# Shaping an antibody interface against a bacterial cupin

A surface that mixes oily side chains with amides, charges and exposed backbone poses a chemical problem for an antibody. Covering the nonpolar groups is generally favorable, but every polar group covered along with them loses water and needs a new partner. The site studied here, on a bacterial cupin type-2 domain-containing protein, spreads such a mixture across a helix, a strand and nearby loops.

The target sequence is: MSDSNWKVFVVDALRSQLDGAPVEYQEFLKVLALSCGIYHLAAGSTDMQSPHDEDEVYHVLSGRARMRLGDEERDVTPGTLLYVGATTDHSFFEIEEDMTLLVFFTGTAG

The starting antibody variable domains are: VH: QVQLQQSDAELVKPGASVKISCKASGYQFDLQLMHWAKQKPEQGLEWIGYIYPLDGDTKYNEKFKGKATLTADKSSSTAYMQLNSLTSEDSAVYFCKRNSNDHWGQGTTLTVSS VL: DIQMTQSPASLSVSVGETVTITCRASENVGIYVAWYQQKQGKSPQLLVYAVEFLGDGVPSRFSGSGSGTQYSLKINSLQSEDFGSYYCQHKSKGPLTFGGGTRLEIK

Predicted complex (target, then binder):
């Protein structure tokens, strides 16, 4: 009988792990093909992240802001899913309500 | 693998300063908080504070303001804690900890002795 | 500051027994409670977060429970690798204080 190749996470429990910083990312899963984290941006904070080498998907759990995607801008609200290809400039701005998101980084393995 | 490698034990005189390092590997250092904690024998663990390496933002337990200064060097993926004006009460093991589950450094023993 | 009062301070038990360690918060800390295990000479490791959720790789013989100001860590069918020290911590507000610890020793 082999060990399970699955894990279960509860979003509210992951949110409770946040340490109360105005900007905070916590990785909760890392495997060869992907990693996952929870990202928090307080209202009025600055998203200072740099482009990543991985493709990423954001899933907005709560909050309200705008997102800059290359040379375009877009409102984001709960339920918004965003795909951002590797090395693309992106940032959240005009964060009007505390934002909490799931973030999924894809693997780059060929 | 996520790994936090702390600098070696220190023996210092009262009144001196010390800088403890915590080198991170296996994850995106810039994106995750680095916490520090103090452990004295039989007195348990105390939370010191954290630093967000991406922008250098810090939060301190008020008890440690003026005692500890947290910094980070993104290019070397290394967090630092400087402890100032050392007294015997600062003798302890100090840990760094990534804000995720189950990733602590190995500890750095500081002994302050005249 | 929120104080975490942990009991017992030490406990002598045998392999196979069930152990309960408690932690009382000086005010309501909700679900913002974690438990750590520290083996002799090692750094702490996460066992439980958000009161009841097991950390990665933590065996199911560990369980957490509680609410408000009263929290517990339970170890069913204690194994030899479970001896060491245990700490609770709150992450509610102010400094993220730890409990005083419980040393679990072999009988």
């Amino acid at each position: 009988m082999s060990d399970s190749n699955w894990k279960v996470f509860v979003v509210d429990a992951l949110r409770s792990q946040l340490d109360g910083a105005p900007v905070e990312y916590q990785e909760f899963l890392k495997v060869l093909a992907l990693s996952c984290g929870i990202y928090h941006l307080a209202a009025g904070s600055t998203d200072m992240q740099s482009p990543h080498d991985e493709d990423e998907v954001y899933h907005v759990l709560s909050g309200r802001a705008r997102m800059r995607l290359g040379d375009e801008e877009r409102d984001v609200t709960p339920g918004t899913l965003l795909y951002v290809g590797a090395t693309t400039d992106h940032s959240f701005f005009e964060i009007e309500e505390d934002m909490t998101l799931l973030v999924f980084f894809t693997g780059t393995a060929g | 693998q996520v790994q936090l490698q702390q600098s070696d034990a220190e023996l210092v005189k009262p009144g001196a300063s010390v800088k403890i390092s915590c080198k991170a590997s296996g994850y995106q250092f810039d994106l995750q908080l680095m916490h520090w904690a103090k452990q004295k024998p039989e007195q348990g663990l105390e939370w010191i504070g954290y630093i967000y390496p991406l922008d250098g933002d810090t939060k301190y337990n008020e008890k440690f303001k003026g005692k500890a200064t947290l910094t980070a060097d993104k290019s070397s993926s290394t967090a630092y804690m400087q402890l100032n004006s050392l007294t015997s009460e600062d003798s302890a093991v100090y840990f760094c900890k990534r804000n995720s589950n189950d990733h602590w450094g190995q500890g750095t023993t500081l002994t302050v002795s005249s | 500051d929120i104080q975490m009062t942990q009991s017992p301070a030490s406990l002598s038990v045998s392999v196979g027994e069930t152990v309960t360690i408690t932690c009382r918060a000086s005010e309501n800390v909700g679900i913002y409670v974690a438990w750590y295990q520290q083996k002799q000479g090692k750094s702490p490791q996460l066992l439980v977060y958000a009161v009841e959720f097991l950390g990665d790789g933590v065996p199911s013989r560990f369980s957490g429970s509680g609410s408000g100001t009263q929290y517990s860590l339970k170890i069913n069918s204690l194994q030899s690798e479970d001896f060491g020290s245990y700490y609770c911590q709150h992450k509610s507000k102010g400094p993220l204080t730890f409990g005083g610890g419980t040393r679990l020793e072999i009988k």

Residues are numbered sequentially along each chain, not by an antibody convention. All structures and binding outcomes here are computer predictions, and none has been measured. Each round makes a mutation in the parent, the best design so far, which stays the same unless a mutation is explicitly carried forward.

## Round 1: heavy-chain N101D

Heavy-chain Asn101, in CDR-H3, hydrogen-bonds to target Gln17. Changing it to aspartate is predicted to be severely damaging. The variant cannot be placed reliably on the target, so its contacts are unknown. Since the shape hardly changes, the likely cost is the new negative charge or the lost hydrogen-bond donor.

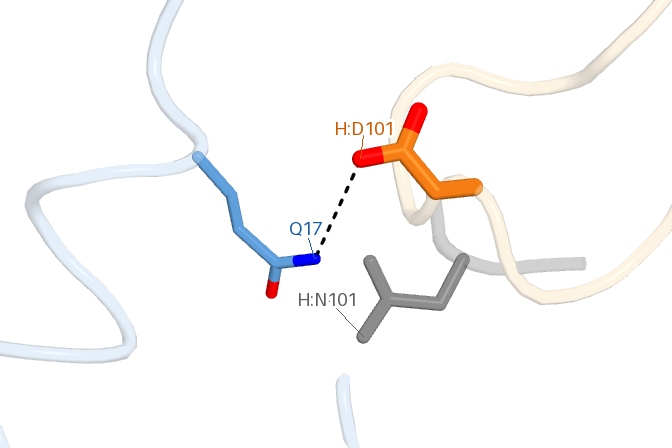
Heavy-chain N101D beside target Gln17, with the old side chain in gray, the new one in orange and the target in blue. Here and below, any dashes link polar atoms that lie close in one sampled model; the discussion ignores those that don't recur across predictions.

## Round 2: heavy-chain L54G

This mutation removes the side chain of heavy-chain Leu54, which rests against target Met48 from CDR-H2. Predicted binding is stronger, and L54G is carried forward. Glycine only grazes Met48, so the contacts do not explain the gain. Less crowding or a freer loop backbone might.

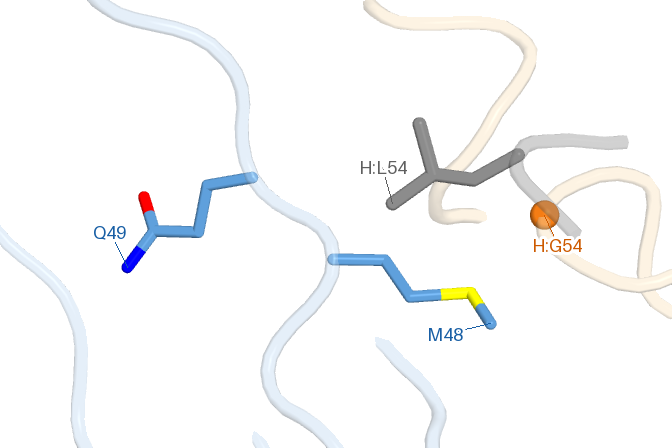
Heavy-chain L54G near target Met48 and Gln49.

## Round 3: heavy-chain Y50L

Leucine replaces heavy-chain Tyr50, a CDR-H2 residue lying against target Ala21. The mutation is predicted to be harmful. Leucine finds no lasting contact, and hydrogen bonds rearrange elsewhere, with heavy-chain Gln32 and light-chain Lys91 losing theirs to the target backbone. The shorter side chain probably cannot fill the ring's space.

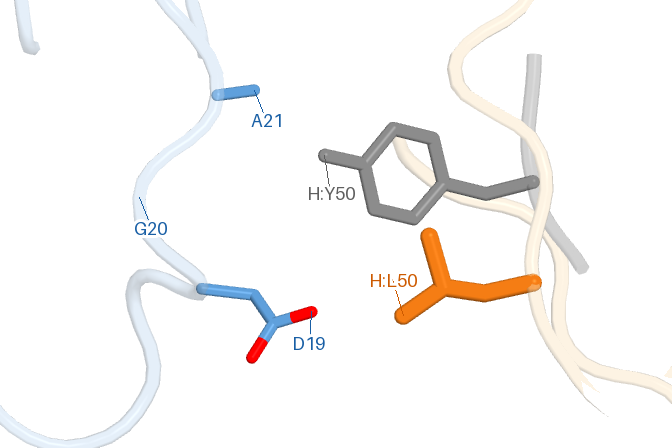
Heavy-chain Y50L with target Asp19, Gly20 and Ala21.

## Round 4: heavy-chain N99D

In CDR-H3, heavy-chain Asn99 touches target Gln26. With aspartate in its place, predicted binding is much weaker, and no dependable bound structure emerges. Target Asp19 and Glu27 lie nearby, so repulsion between like charges is a plausible cause.

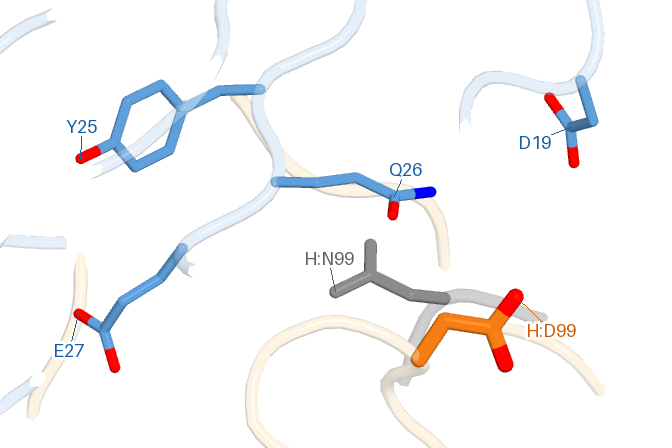
Heavy-chain N99D among target Asp19, Tyr25, Gln26 and Glu27.

## Round 5: heavy-chain Q32Y

Heavy-chain Gln32, in CDR-H1, leans on target Tyr25 and hydrogen-bonds to the backbone of target Glu27. Tyrosine here is predicted to be tolerated, without a gain. It keeps the Tyr25 contact but loses the hydrogen bond. New packing between heavy-chain Leu31 and target Tyr39 may help offset this and other losses.

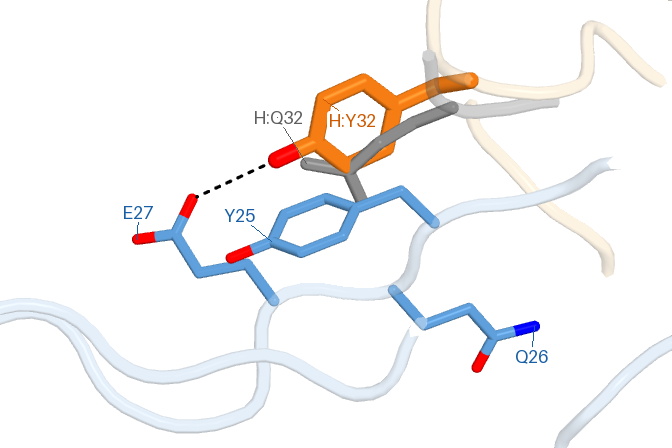
Heavy-chain Q32Y alongside target Tyr25, Gln26 and Glu27.

## Round 6: heavy-chain N101F

In the current parent, heavy-chain Asn101 has no persistent partner on the target. Substituting phenylalanine is predicted to be advantageous, and this variant becomes the parent. The ring settles against target Leu14, Gln17 and Phe28. It appears to cover a largely nonpolar patch between helix and strand, a setting that would also disfavor the aspartate of round 1.

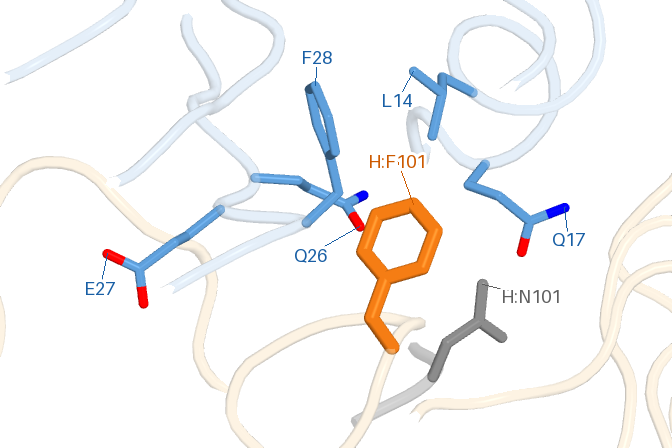
Heavy-chain N101F with target Leu14, Gln17 and Phe28, the old binder overlaid on the new pose.

## Round 7: heavy-chain Y50M

Heavy-chain Tyr50, now touching target Asp19 and Ala21, becomes methionine. Predicted binding is weaker. Like leucine, methionine fails to engage the target steadily, and heavy-chain His35 also loses its packing against Asp19. Hydrophobicity alone seems insufficient here, where a broad, rigid ring may support the target loop.

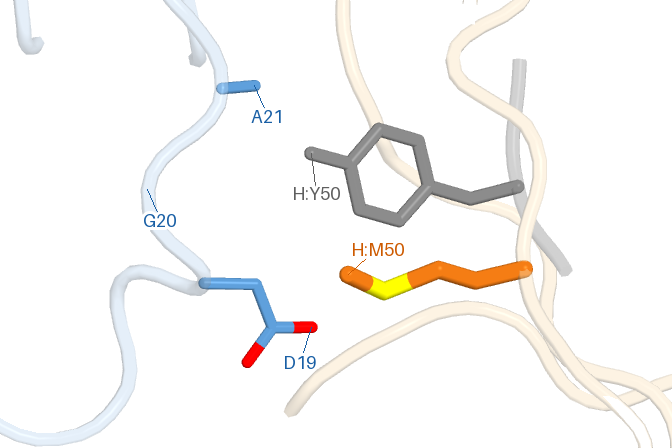
Heavy-chain Y50M near target Asp19, Gly20 and Ala21.

## Round 8: heavy-chain L33R

From CDR-H1, heavy-chain Leu33 contacts target Asp19, Ala21 and Glu24. Arginine is predicted to be harmless but no better, so leucine stays. The new side chain hydrogen-bonds to the backbone of target Asp19 and Gly20 and lies along that loop. The cost of ordering and desolvating a long, charged side chain may cancel the benefit.

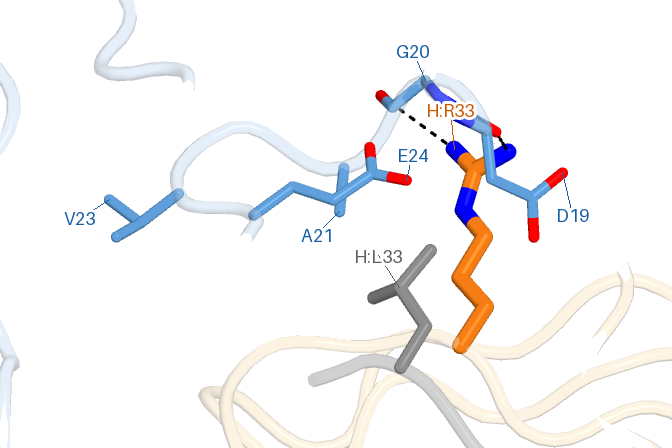
Heavy-chain L33R with target Asp19, Gly20, Ala21 and Glu24.

## Round 9: light-chain Y49A

Light-chain Tyr49, a framework residue, lies against Ala13 and Gln17 of the target helix. Trimming it to alanine is predicted to be very harmful. No trustworthy pose remains to inspect, but removing the ring presumably leaves a gap where the helix rested.

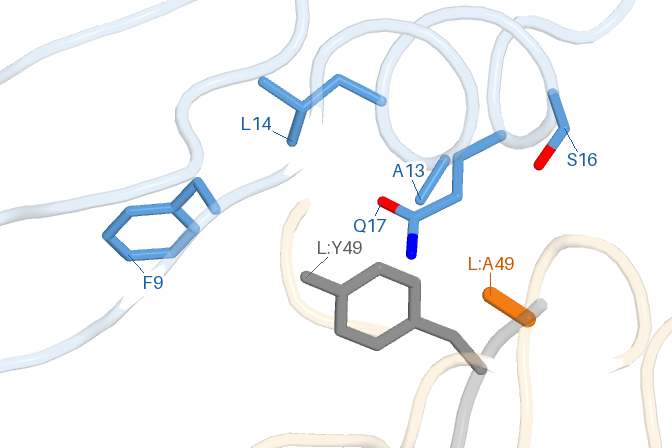
Light-chain Y49A beside target Ala13, Leu14, Ser16 and Gln17.

## Round 10: heavy-chain F101S

Serine replaces heavy-chain Phe101, which contacts target Leu14, Gln17 and Phe28. The change is predicted to be damaging. Serine hydrogen-bonds to Gln17, and heavy-chain Ser100 gains hydrogen bonds to target Asp19. These polar contacts apparently cannot repay the lost nonpolar burial, perhaps because they merely replace bonds to water.

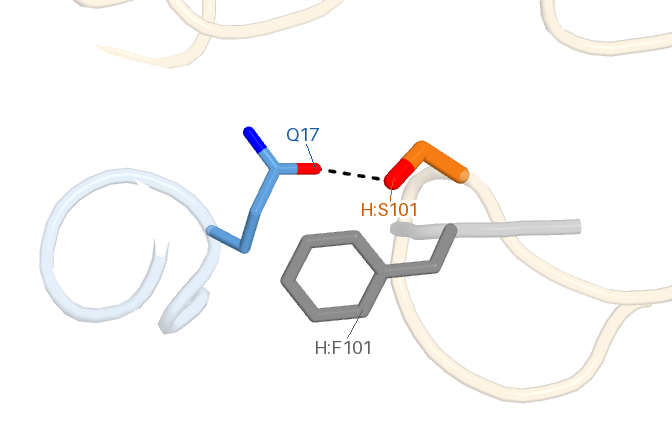
Heavy-chain F101S at target Gln17, the old binder overlaid on the new pose.

## Round 11: heavy-chain L33N

Heavy-chain Leu33, still against target Asp19, Ala21 and Glu24, becomes asparagine. This is predicted to be helpful, and L33N joins the parent. Asparagine touches Asp19 and hydrogen-bonds to its backbone. The antibody shifts, with heavy-chain Leu31 reaching target Val23 and heavy-chain Gln32 bonding to the backbone of target Tyr25. Arginine also bonded to the Asp19 backbone, so the advantage may lie in doing so with a compact, neutral group.

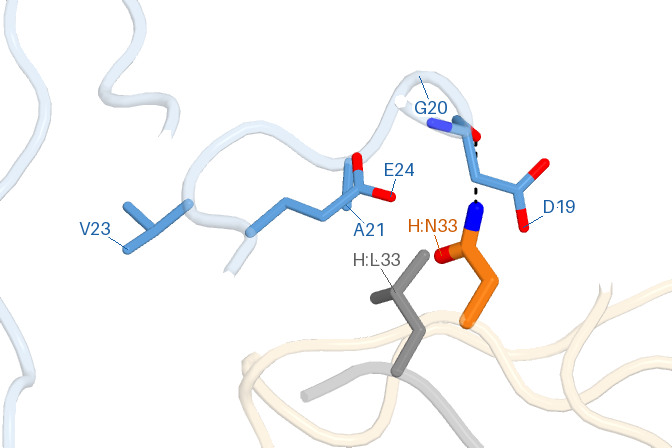
Heavy-chain L33N with target Asp19, Gly20, Ala21 and Glu24.

## Round 12: heavy-chain Y52R

Heavy-chain Tyr52, in CDR-H2, covers target Ala21 and Pro22 and hydrogen-bonds to the backbone of target Val23. With arginine there, predicted binding is weaker. Arginine keeps the hydrogen bond and touches Val23 but gives up Ala21 and Pro22. Aromatic faces pair well with proline, which may explain the preference for tyrosine.

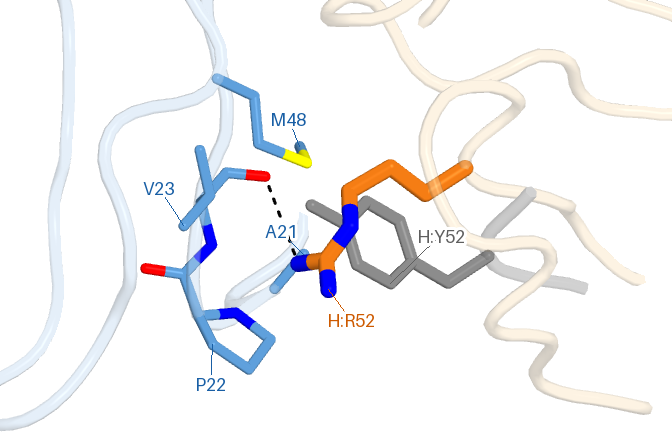
Heavy-chain Y52R near target Ala21, Pro22, Val23 and Met48.

## Round 13: light-chain A50Y

Light-chain Ala50, in CDR-L2, meets target Ala13. Enlarging it to tyrosine is predicted to be highly damaging, and the complex has no reliable modelled arrangement. Where alanine touches alanine, the backbones are close, so a ring probably has no room.

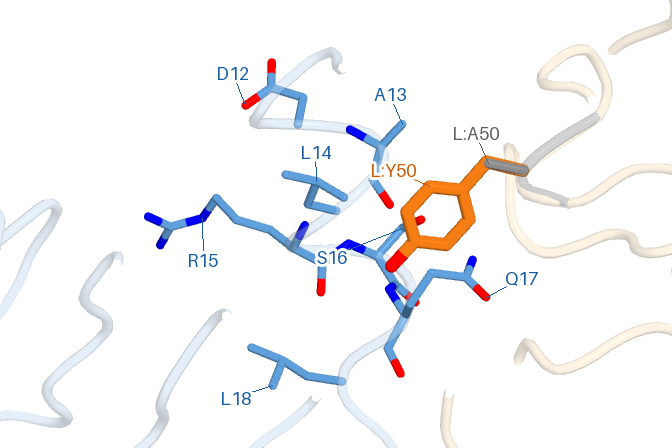
Light-chain A50Y by target Asp12, Ala13, Ser16 and Gln17, the variant overlaid on the earlier design's pose.

## Round 14: light-chain D56K

Light-chain Asp56, in CDR-L2, forms a salt bridge with target Lys7. Reversing its charge with lysine is predicted to be harmful. The bridge disappears and no stable contact replaces it. Repulsion between the lysines may add to the loss.

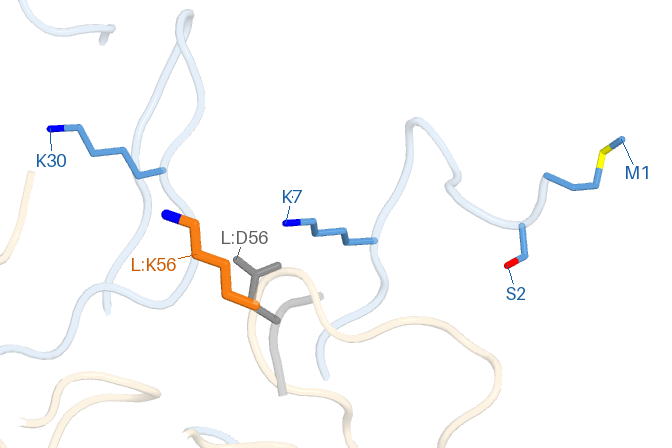
Light-chain D56K with target Met1, Ser2, Lys7 and Lys30.

## Round 15: heavy-chain S100G

In CDR-H3, heavy-chain Ser100 touches target Gln17 and Gln26 and hydrogen-bonds to the Gln17 backbone. Glycine leaves predicted binding about the same, and the parent keeps serine. Only faint contact with the glutamines remains, suggesting that serine's interactions bring little net benefit.

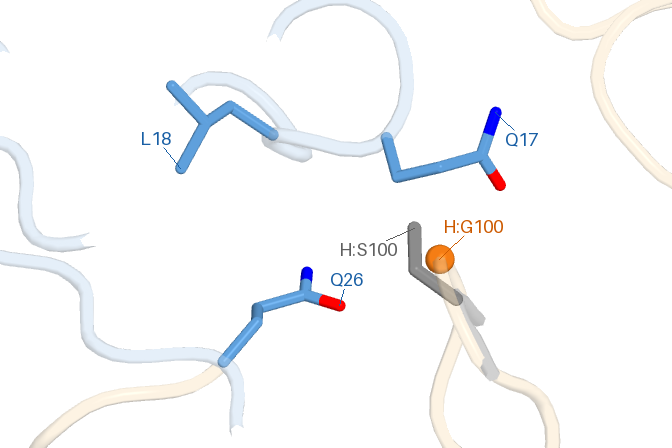
Heavy-chain S100G beside target Gln17, Leu18 and Gln26.

## Round 16: light-chain Y49V

Valine takes the place of light-chain Tyr49, which spans target Ala13 and Gln17. Predicted binding is far weaker. Valine still reaches Gln17 but misses Ala13. Together with the alanine result, this suggests that the position needs a side chain broad enough to cover successive turns of the helix.

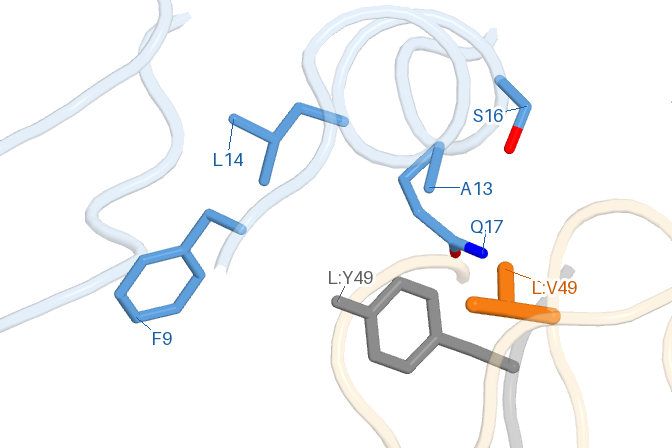
Light-chain Y49V beside target Ala13, Leu14, Ser16 and Gln17.

## Round 17: heavy-chain H35F

Heavy-chain His35, in CDR-H1, sits against target Asp19 and hydrogen-bonds to it. A switch to phenylalanine is predicted to be strongly damaging. The ring still touches Asp19 but cannot make the bond, the antibody shifts, and heavy-chain Leu31 loses target Val23 and Tyr25. Covering a carboxylate while removing its polar partner is the likely penalty.

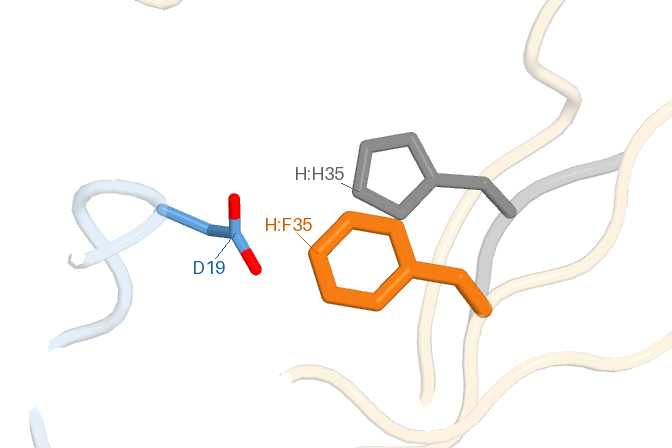
Heavy-chain H35F at target Asp19.

## Round 18: light-chain D56L

Light-chain Asp56, the salt-bridge partner of target Lys7, becomes leucine. The mutation is predicted to be tolerated, but brings no improvement and is not kept. Leucine nestles against target Lys7, Phe9 and Leu29. This packing seems to compensate for the lost bridge, whereas lysine offered nothing in exchange.

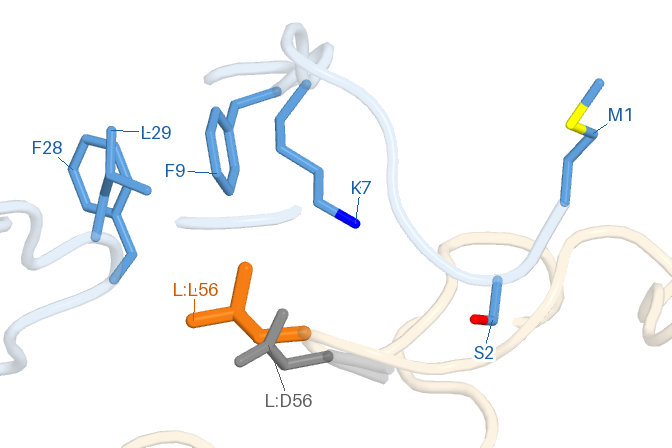
Light-chain D56L among target Lys7, Phe9, Phe28 and Leu29.

## The resulting design

The best design carries heavy-chain L33N/L54G/N101F with an unchanged light chain, and its predicted binding is much stronger than that of the starting antibody.

Its sequences are: VH: QVQLQQSDAELVKPGASVKISCKASGYQFDLQNMHWAKQKPEQGLEWIGYIYPGDGDTKYNEKFKGKATLTADKSSSTAYMQLNSLTSEDSAVYFCKRNSFDHWGQGTTLTVSS VL: DIQMTQSPASLSVSVGETVTITCRASENVGIYVAWYQQKQGKSPQLLVYAVEFLGDGVPSRFSGSGSGTQYSLKINSLQSEDFGSYYCQHKSKGPLTFGGGTRLEIK

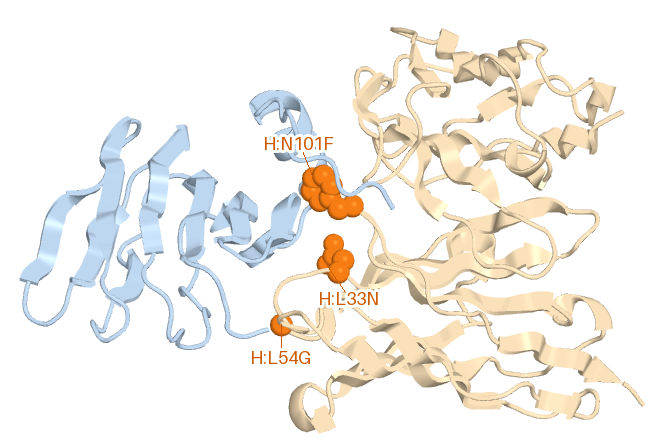
The final complex, with the target in pale blue, the antibody in pale orange and the side chains changed by heavy-chain L33N/L54G/N101F as orange spheres.

## What this target wants from a binder

The predictions favor aromatic rings at several positions: heavy-chain Phe101 against target Leu14 and Phe28, light-chain Tyr49 across target Ala13 and Gln17, and heavy-chain Tyr52 over target Ala21 and Pro22. Heavy-chain Tyr50 is also preferred to leucine or methionine, although it is not among the final complex's steady contacts.

Around target Asp19, they favor compact hydrogen-bonding side chains, supplied in the final model by heavy-chain Asn33, His35 and Asn99. Small residues suit heavy-chain position 54 and light-chain position 50. There is more latitude at heavy-chain positions 32 and 100, and light-chain position 56 accepts either a salt bridge or nonpolar packing near target Lys7.

The predictions argue against aspartate at heavy-chain positions 99 and 101, lysine facing target Lys7, bulk at light-chain position 50, non-aromatic replacements for the interface rings, and a nonpolar ring where heavy-chain His35 meets target Asp19.